Interviewer: The target is bacterial NADH-quinone oxidoreductase subunit C: MEPSEIFARLEKQFAAKVSDFKGDVQEPYFSVDAEAILEICRFLRDDAELKFEVLSDQTAVDWPKEEKIQVVYHLYSYAHRHQIVLKVDLPRDNPTIATAEGIWKVANWFEREIFDLFGVIFEGHSDLRRIMLPEDWVGYPLRKDYVEQEEYDGISTQRAPLVDKLMR

The starting nanobody, numbered sequentially like the target, is: EVQLVESGGGLVQPGGSLRLSCTTSTSIIIFHFQGWYRQAPGKQRELVASIFSSGHTLYADSMKGRFTISRDNARNTVFLEMNNLTTEDTAVYYCNARRLSRSGGLVSYWGQGTQVTVSS

Structure prediction before any mutation:
């Protein structure tokens, strides 16, 4: 199924909860309303013509000027050999979305990384703990307005490559 | 352009061992995360093991004690040592590396995968 056909099928089922299809790029995508993410992901996984069994990647982008954090889902179907990208915009000051770990188990790990680095709260996540940074770490180092701590455990820090220096 | 190349997969008998390698085309010190995922036919992709730039490691519960992730920064390579393999470990194993871009995005890179087959 072509990306535009995938979007048309989602739009028929979910109306305005999906929008902004971009098909003329290397990885075609559309936008999903945050409150609809679970029902849309279940449909993408379970629908016989879609069968997105694989969350191949989950990432995020910080957009401080637009006051948003964008969560990005890369989906693949082995059954149909097709792929699609979902993008979800969250308010930057309170970025919250339902966990996808009940749909794709690997989301558990991707979401812990996104939480650790961007501060997105995945509601219903079974173990939303920091995995890269210590539990007492201040701030989210991948946000563009992050203020780097001058010391952590008596060791001087710098933003880039912040994680490498902190955890040596 | 960053490229990840897996090697070391193959056929092994149950109880055997394999060592997978993932070599990058750039210095691996730029990545905050490197990891191994696997996917068996008809199954969802799952995390196997991860290593952070700090050297901290995490393992999926079913891999604890059997698998070891490590890295060699000088050779830009991440390793997965797999011991006591069973037929349930048969899958394609994918290397993953992730870093922060200057534009504020979490950028992810994947290898093409290496097949591991455990059968007698």
């Amino acid at each position: 199924m072509e990306p535009s056909e995938i979007f048309a099928r989602l739009e028929k089922q979910f109306a305005a909860k999906v929008s902004d299809f971009k098909g003329d790029v290397q990885e075609p995508y559309f936008s999903v309303d945050a409150e609809a993410i679970l029902e849309i992901c279940r449909f993408l996984r379970d629908d016989a013509e879609l069968k997105f069994e694989v969350l191949s990647d989950q990432t995020a982008v910080d957009w401080p000027k637009e006051e948003k954090i964008q969560v990005v889902y890369h989906l693949y179907s082995y059954a149909h050999r097709h792929q699609i990208v979902l993008k979800v915009d969250l308010p930057r000051d309170n970025p919250t979305i339902a966990t996808a770990e009940g749909i794709w188990k690997v989301a558990n790990w991707f979401e812990r990384e996104i939480f650790d680095l961007f501060g997105v709260i995945f509601e219903g996540h079974s173990d939303l703990r920091r995995i890269m940074l210590p539990e007492d770490w201040v701030g989210y180092p991948l946000r563009k307005d992050y203020v780097e701590q001058e010391e952590y455990d008596g060791i001087s820090t710098q933003r880039a490559p912040l994680v490498d220096k902190l955890m040596r | 352009e960053v490229q990840l190349v897996e090697s070391g997969g193959g056929l092994v008998q149950p109880g055997g061992s394999l060592r997978l390698s993932c070599t990058t085309s750039t210095s691996i010190i730029i990545f905050h995360f490197q990891g191994w995922y696997r996917q068996a036919p008809g199954k969802q992709r799952e995390l196997v093991a991860s290593i952070f730039s700090s050297g901290h490691t995490l393992y999926a519960d079913s891999m604890k004690g059997r698998f070891t992730i490590s890295r060699d920064n000088a050779r830009n390579t991440v390793f997965l040592e797999m011991n006591n393999l069973t037929t349930e470990d048969t899958a394609v194993y994918y290397c993953n590396a992730r870093r922060l871009s200057r534009s504020g995005g979490l950028v992810s890179y994947w290898g093409q995968g290496t097949q591991v087959t455990v059968s007698s």

Designer: Every structure and binding outcome here is a computed prediction, with no measured affinity behind it.

Interviewer: Binder S53, in CDR2, hydrogen-bonds to target D164. What does S53->T do?

Designer: It is predicted to be harmless, with no gain, so the starting design stays our template, the best so far on which each variant is built. Threonine holds no steady contact with the target, which suggests that the serine's bond contributes little.

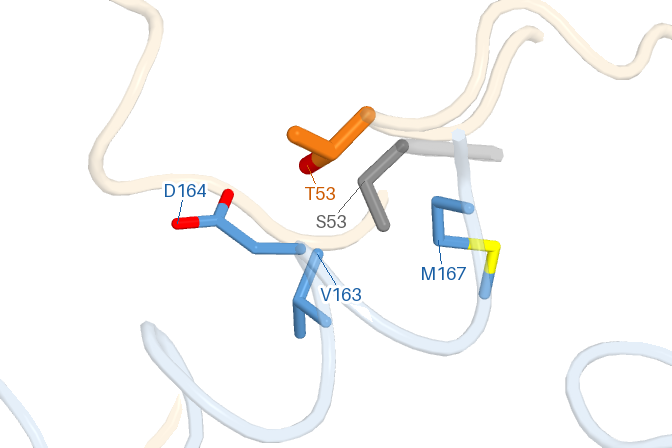
S53->T, with the old side chain in gray, the new one in orange, and target V163, D164 and M167 in blue. Dashes in these pictures mark polar contacts in a single prediction; a bond that most other predictions lack is treated as absent in the text.

Interviewer: Its neighbor S54 rests against target M167. How about S54->T?

Designer: Predicted binding is about the same, and the template stays. The pose shifts, threonine grazes target M132, and binder R45 stops leaning on target S56. These contacts seem to tolerate some rearrangement.

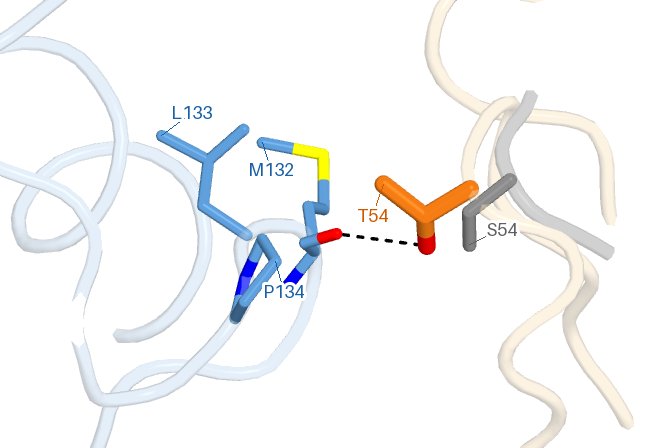
S54->T beside target M132, L133 and P134.

Interviewer: In CDR1, H32 hydrogen-bonds to target E113 and lies against target L117 and M132. What happens with H32->Y?

Designer: Predicted binding is far weaker. No reliable pose emerges, so there are no new contacts to describe. The larger ring may not fit the space histidine occupies.

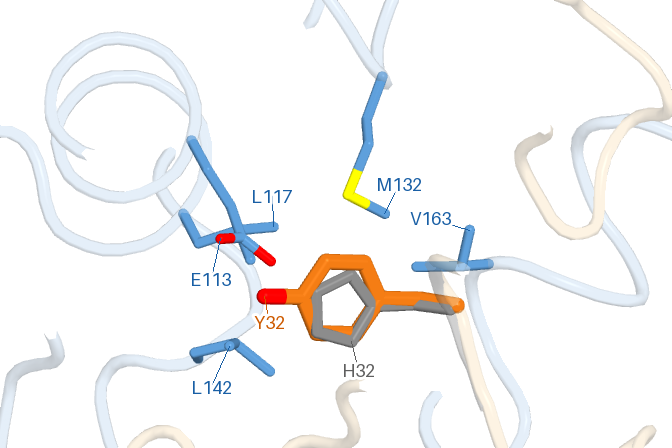
H32->Y among target E113, L117 and M132.

Interviewer: And H32->F, facing those same target residues?

Designer: That is also predicted to be very harmful, leaving the binder's placement uncertain. With or without a hydroxyl, a six-membered ring does poorly, so the site probably prefers histidine's smaller, polar one.

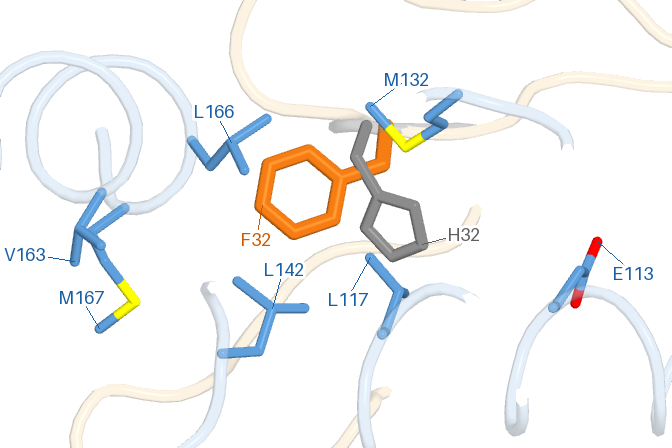
H32->F with target E113, L117, M132 and L142.

Interviewer: L106, in CDR3, nestles against target T59, E113 and F118, and its backbone hydrogen-bonds to that of target A60. What about L106->R?

Designer: Binding is predicted to be much weaker, with no dependable pose. A long, charged side chain is probably hard to bury where leucine sits.

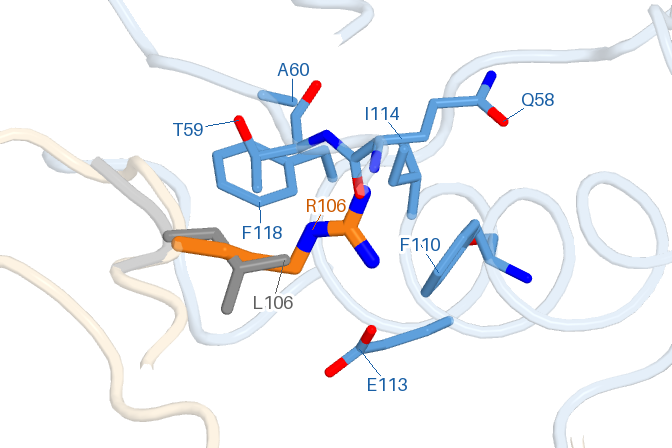
L106->R near target T59, A60, E113 and F118.

Interviewer: Back at binder S54, which touches target M167, what does S54->L give?

Designer: Far weaker predicted binding, and no trustworthy arrangement of the complex. Since threonine is tolerated, losing the hydroxyl may matter, though no contact shows why.

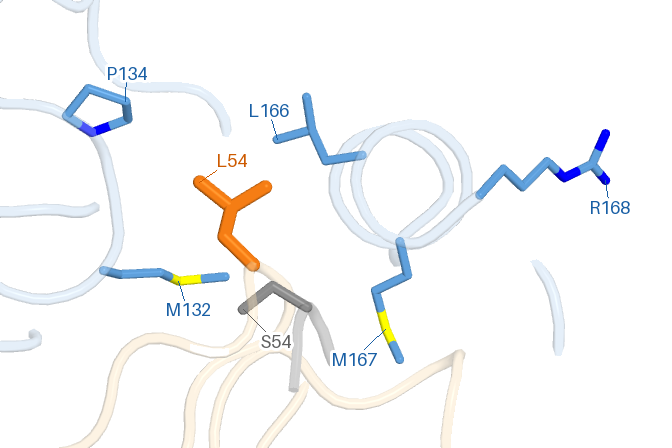
S54->L beside target M132, P134 and M167.

Interviewer: Binder L106 fills the space by target T59, E113 and F118. How does L106->G fare?

Designer: The change is predicted to be very harmful, and the binder has no clear position. Glycine could still offer the backbone bond, so the likely costs are lost hydrophobic packing and a floppier loop.

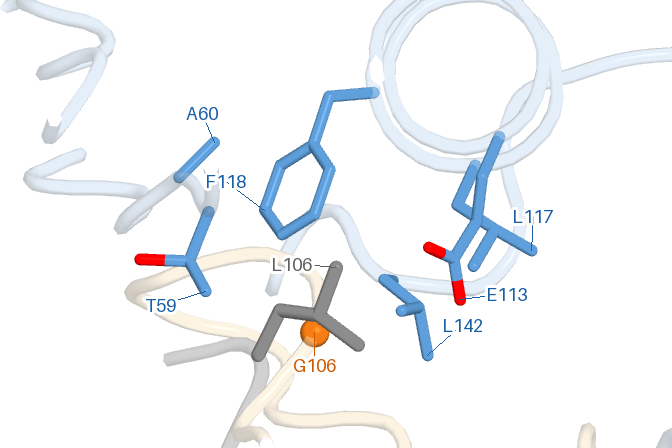
L106->G among target T59, A60, L117 and F118.

Interviewer: What about S54->Y, again replacing the binder serine next to target M167?

Designer: Predicted binding holds level, so the template keeps serine. Tyrosine lies against target M132 and hydrogen-bonds to the backbone of target I131 and M132, without a net gain. Size alone therefore cannot explain leucine's result. The tolerated residues all carry a hydroxyl, which hints at a preference for some polarity.

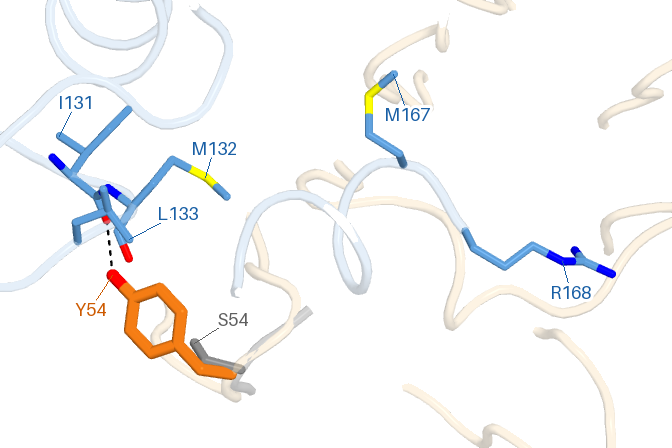
S54->Y with target I131, M132 and M167.

Interviewer: G105, in CDR3, only brushes target A60 and V61. What does G105->I do?

Designer: Predicted binding is stronger, and this variant becomes the template. The pose adjusts and isoleucine settles against target V61. It probably helps by covering a hydrophobic surface that glycine leaves exposed.

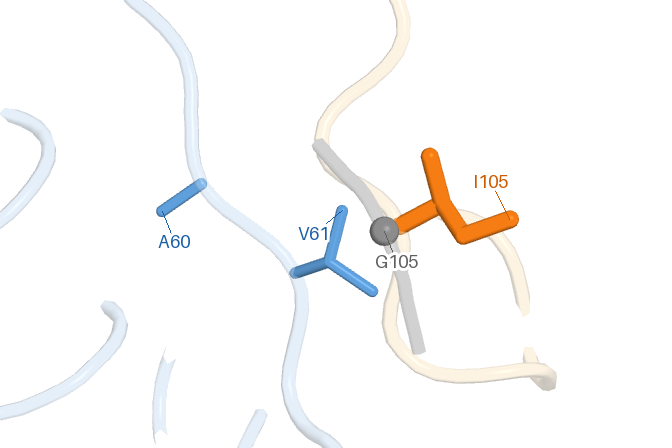
G105->I beside target A60 and V61.

Interviewer: With binder I105 now resting on target V61, what follows from I105->V?

Designer: It is predicted to be harmless but no better, so isoleucine stays. Valine keeps that contact despite a shift in pose, suggesting that either branched hydrophobic side chain is enough.

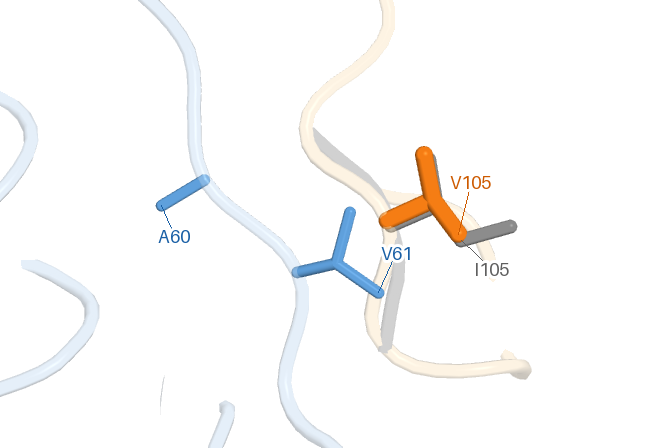
I105->V beside target A60 and V61.

Interviewer: In this template, binder L106 touches target L117 as well as T59, E113 and F118. And L106->I?

Designer: Predicted binding is far weaker, with no convincing pose. Isoleucine matches leucine in size and is similarly hydrophobic, but branches closer to the backbone, so this site appears to select for shape.

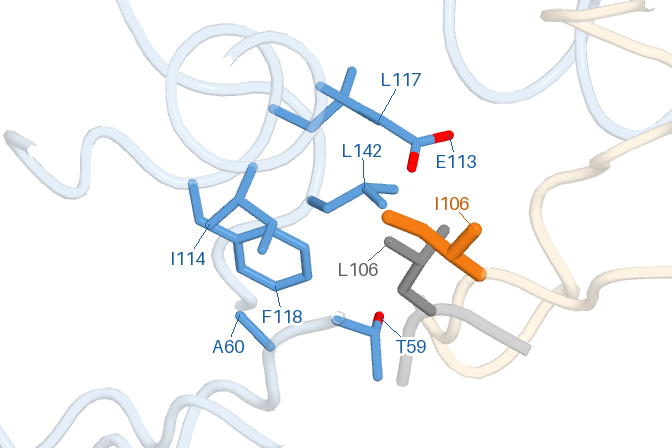
L106->I among target T59, E113, L117 and F118.

Interviewer: Further along CDR3, S108 hydrogen-bonds to target D57. What happens with S108->V?

Designer: That is predicted to be very harmful, and the binding geometry becomes uncertain. Valine cannot donate that bond, and probably puts nonpolar bulk against a carboxylate that needs polar partners.

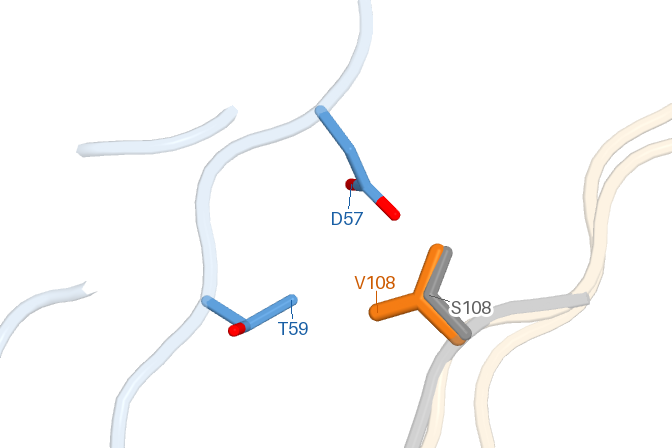
S108->V near target D57 and T59.

Interviewer: Binder G104 makes a backbone-to-backbone hydrogen bond with target D62. How does G104->D turn out?

Designer: Much weaker binding is predicted, without a reliable pose. Aspartate might be repelled by target D62, or the loop may need a bend that glycine makes most easily.

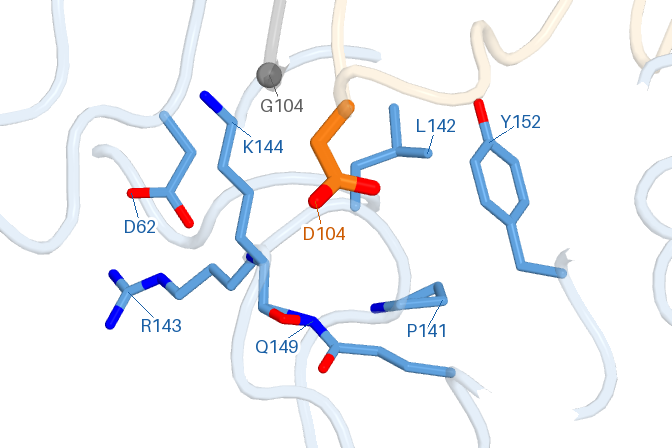
G104->D with target D62, R143 and K144.

Interviewer: F52, in CDR2, leans on target I131 in the current template. What about F52->T?

Designer: It is predicted to be helpful, and joins I105 in the template. Threonine only skims target I131 and M132, but the pose moves and binder F33 gains contact with target E113, L117 and I131. Meanwhile, target E113 loses its hydrogen bond from binder H32 and its contact with binder L106. Removing the ring may let CDR1 settle more favorably. It also suggests that H32's value goes beyond that bond.

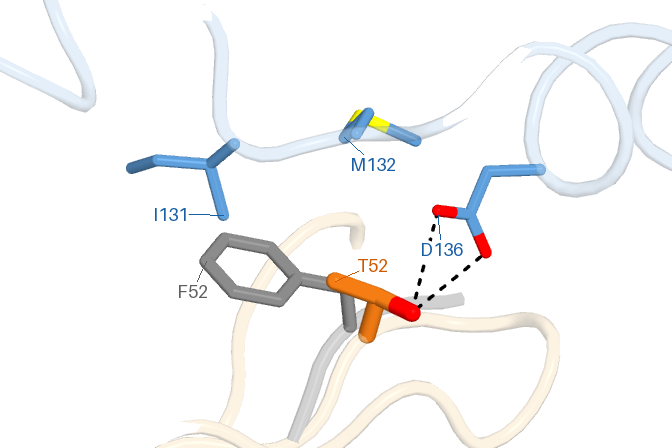
F52->T near target I131, M132 and D136.

Interviewer: G55, also in CDR2, has no lasting contact with the target. What does G55->R do?

Designer: Predicted binding is essentially unchanged, and the template keeps glycine. Arginine finds no steady partner either, probably because the position is too far from the target.

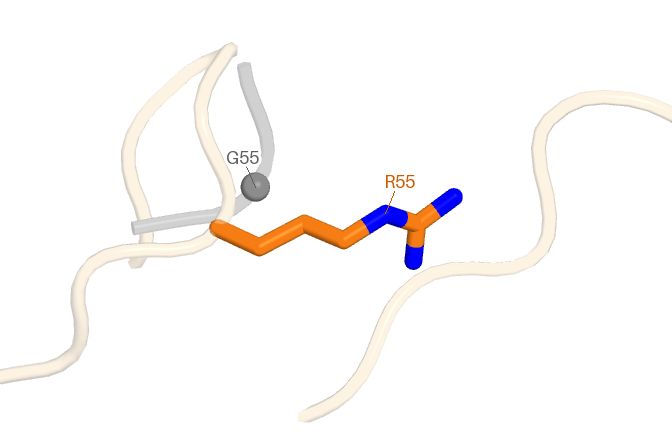
G55->R, with no target residue close enough to draw.

Interviewer: Returning to binder G104 and its backbone bond to target D62, what about G104->W?

Designer: Predicted binding is weaker. In a shifted pose, tryptophan keeps the bond and adds packing against target L142, R143, K144 and V163. Those contacts don't explain the loss. Taken with aspartate, the result suggests that the loop favors glycine's flexibility or small size.

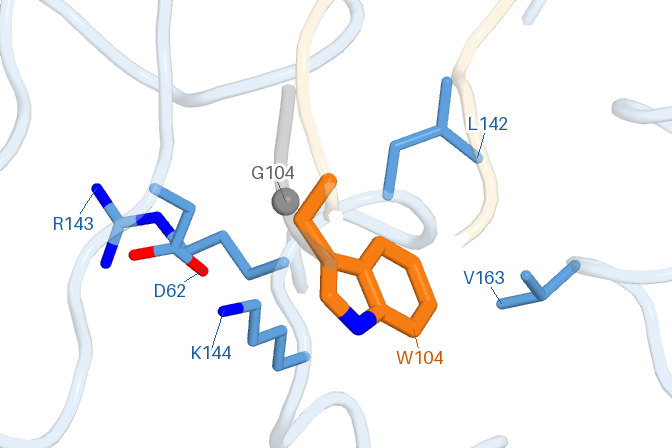
G104->W with target D62, L142, R143, K144 and V163.

Interviewer: F33, in CDR1, now lies against target E113, L117, I131 and M132. How does F33->L fare?

Designer: Binding is predicted to be stronger, so leucine enters the template. It touches only target E113 and M132, but as the pose shifts, binder H32 regains its hydrogen bond to target E113, and binder L106 meets that residue again. The smaller side chain plausibly lets its neighbors fit better.

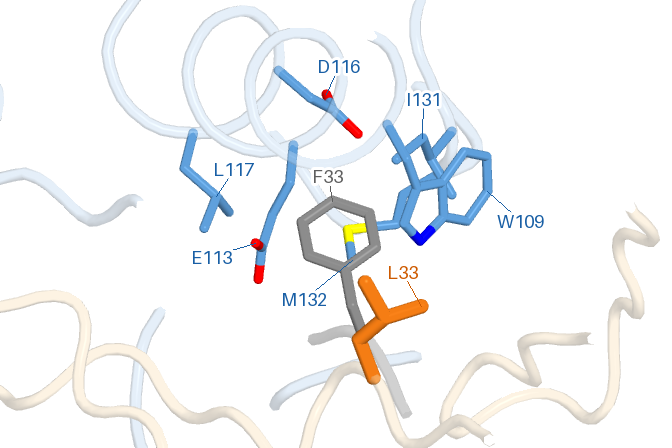
F33->L among target E113, L117, I131 and M132.

Interviewer: R98, in CDR3, forms salt bridges with target D57 and E113, hydrogen-bonds to the backbone of target Q58, and rests against target F110 and E113. What does R98->S give?

Designer: The change is predicted to be very harmful, with no credible pose. Serine is short and uncharged, so it presumably cannot bridge the acidic residues or replace the packing.

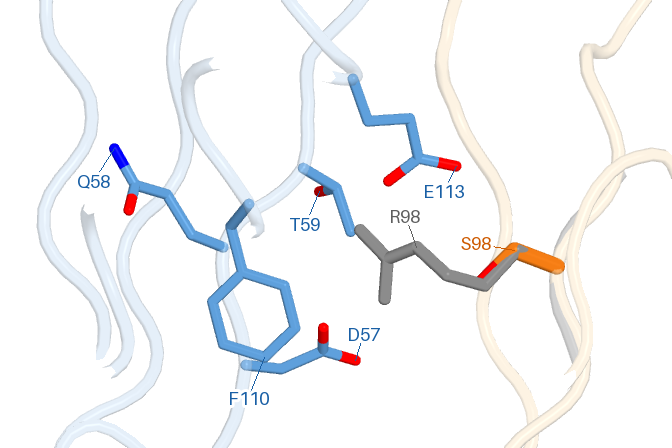
R98->S near target D57, Q58, F110 and E113.

Interviewer: Which design comes out best overall?

Designer: The one carrying F33->L + F52->T + G105->I, whose predicted binding is far stronger than the start's, with a confidently modelled interface. Its sequence is: EVQLVESGGGLVQPGGSLRLSCTTSTSIIIFHLQGWYRQAPGKQRELVASITSSGHTLYADSMKGRFTISRDNARNTVFLEMNNLTTEDTAVYYCNARRLSRSGILVSYWGQGTQVTVSS

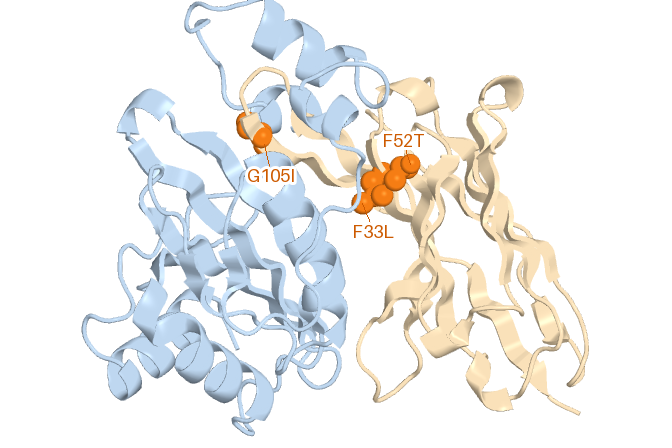
The whole final complex, with the target pale blue, the binder pale orange, and the side chains from F33->L + F52->T + G105->I as orange spheres.

Interviewer: So what does this target want from a binder?

Designer: The predictions favor polar partners for its acidic residues: binder R98 spanning target D57 and E113, binder S108 at D57, and the compact binder H32 at E113. In CDR3, they favor glycine at 104, isoleucine or valine at 105 over target V61, and leucine at 106 against target T59, L117 and F118, with the loop's backbone bonded to target A60 and D62. Framework residues, including binder Y37, Q44 and W110, also meet the target, but no variant tests them.

At binder positions 33 and 52, leucine and threonine respectively are favored over phenylalanine. Binder 53 and 55 tolerate the changes tried, and 54 accepts hydroxyl-bearing residues but not leucine. The predictions argue against larger rings at 32, replacing G104, reshaping L106, or removing the charge of R98 or the hydroxyl of S108. Extra contacts alone do not ensure stronger predicted binding.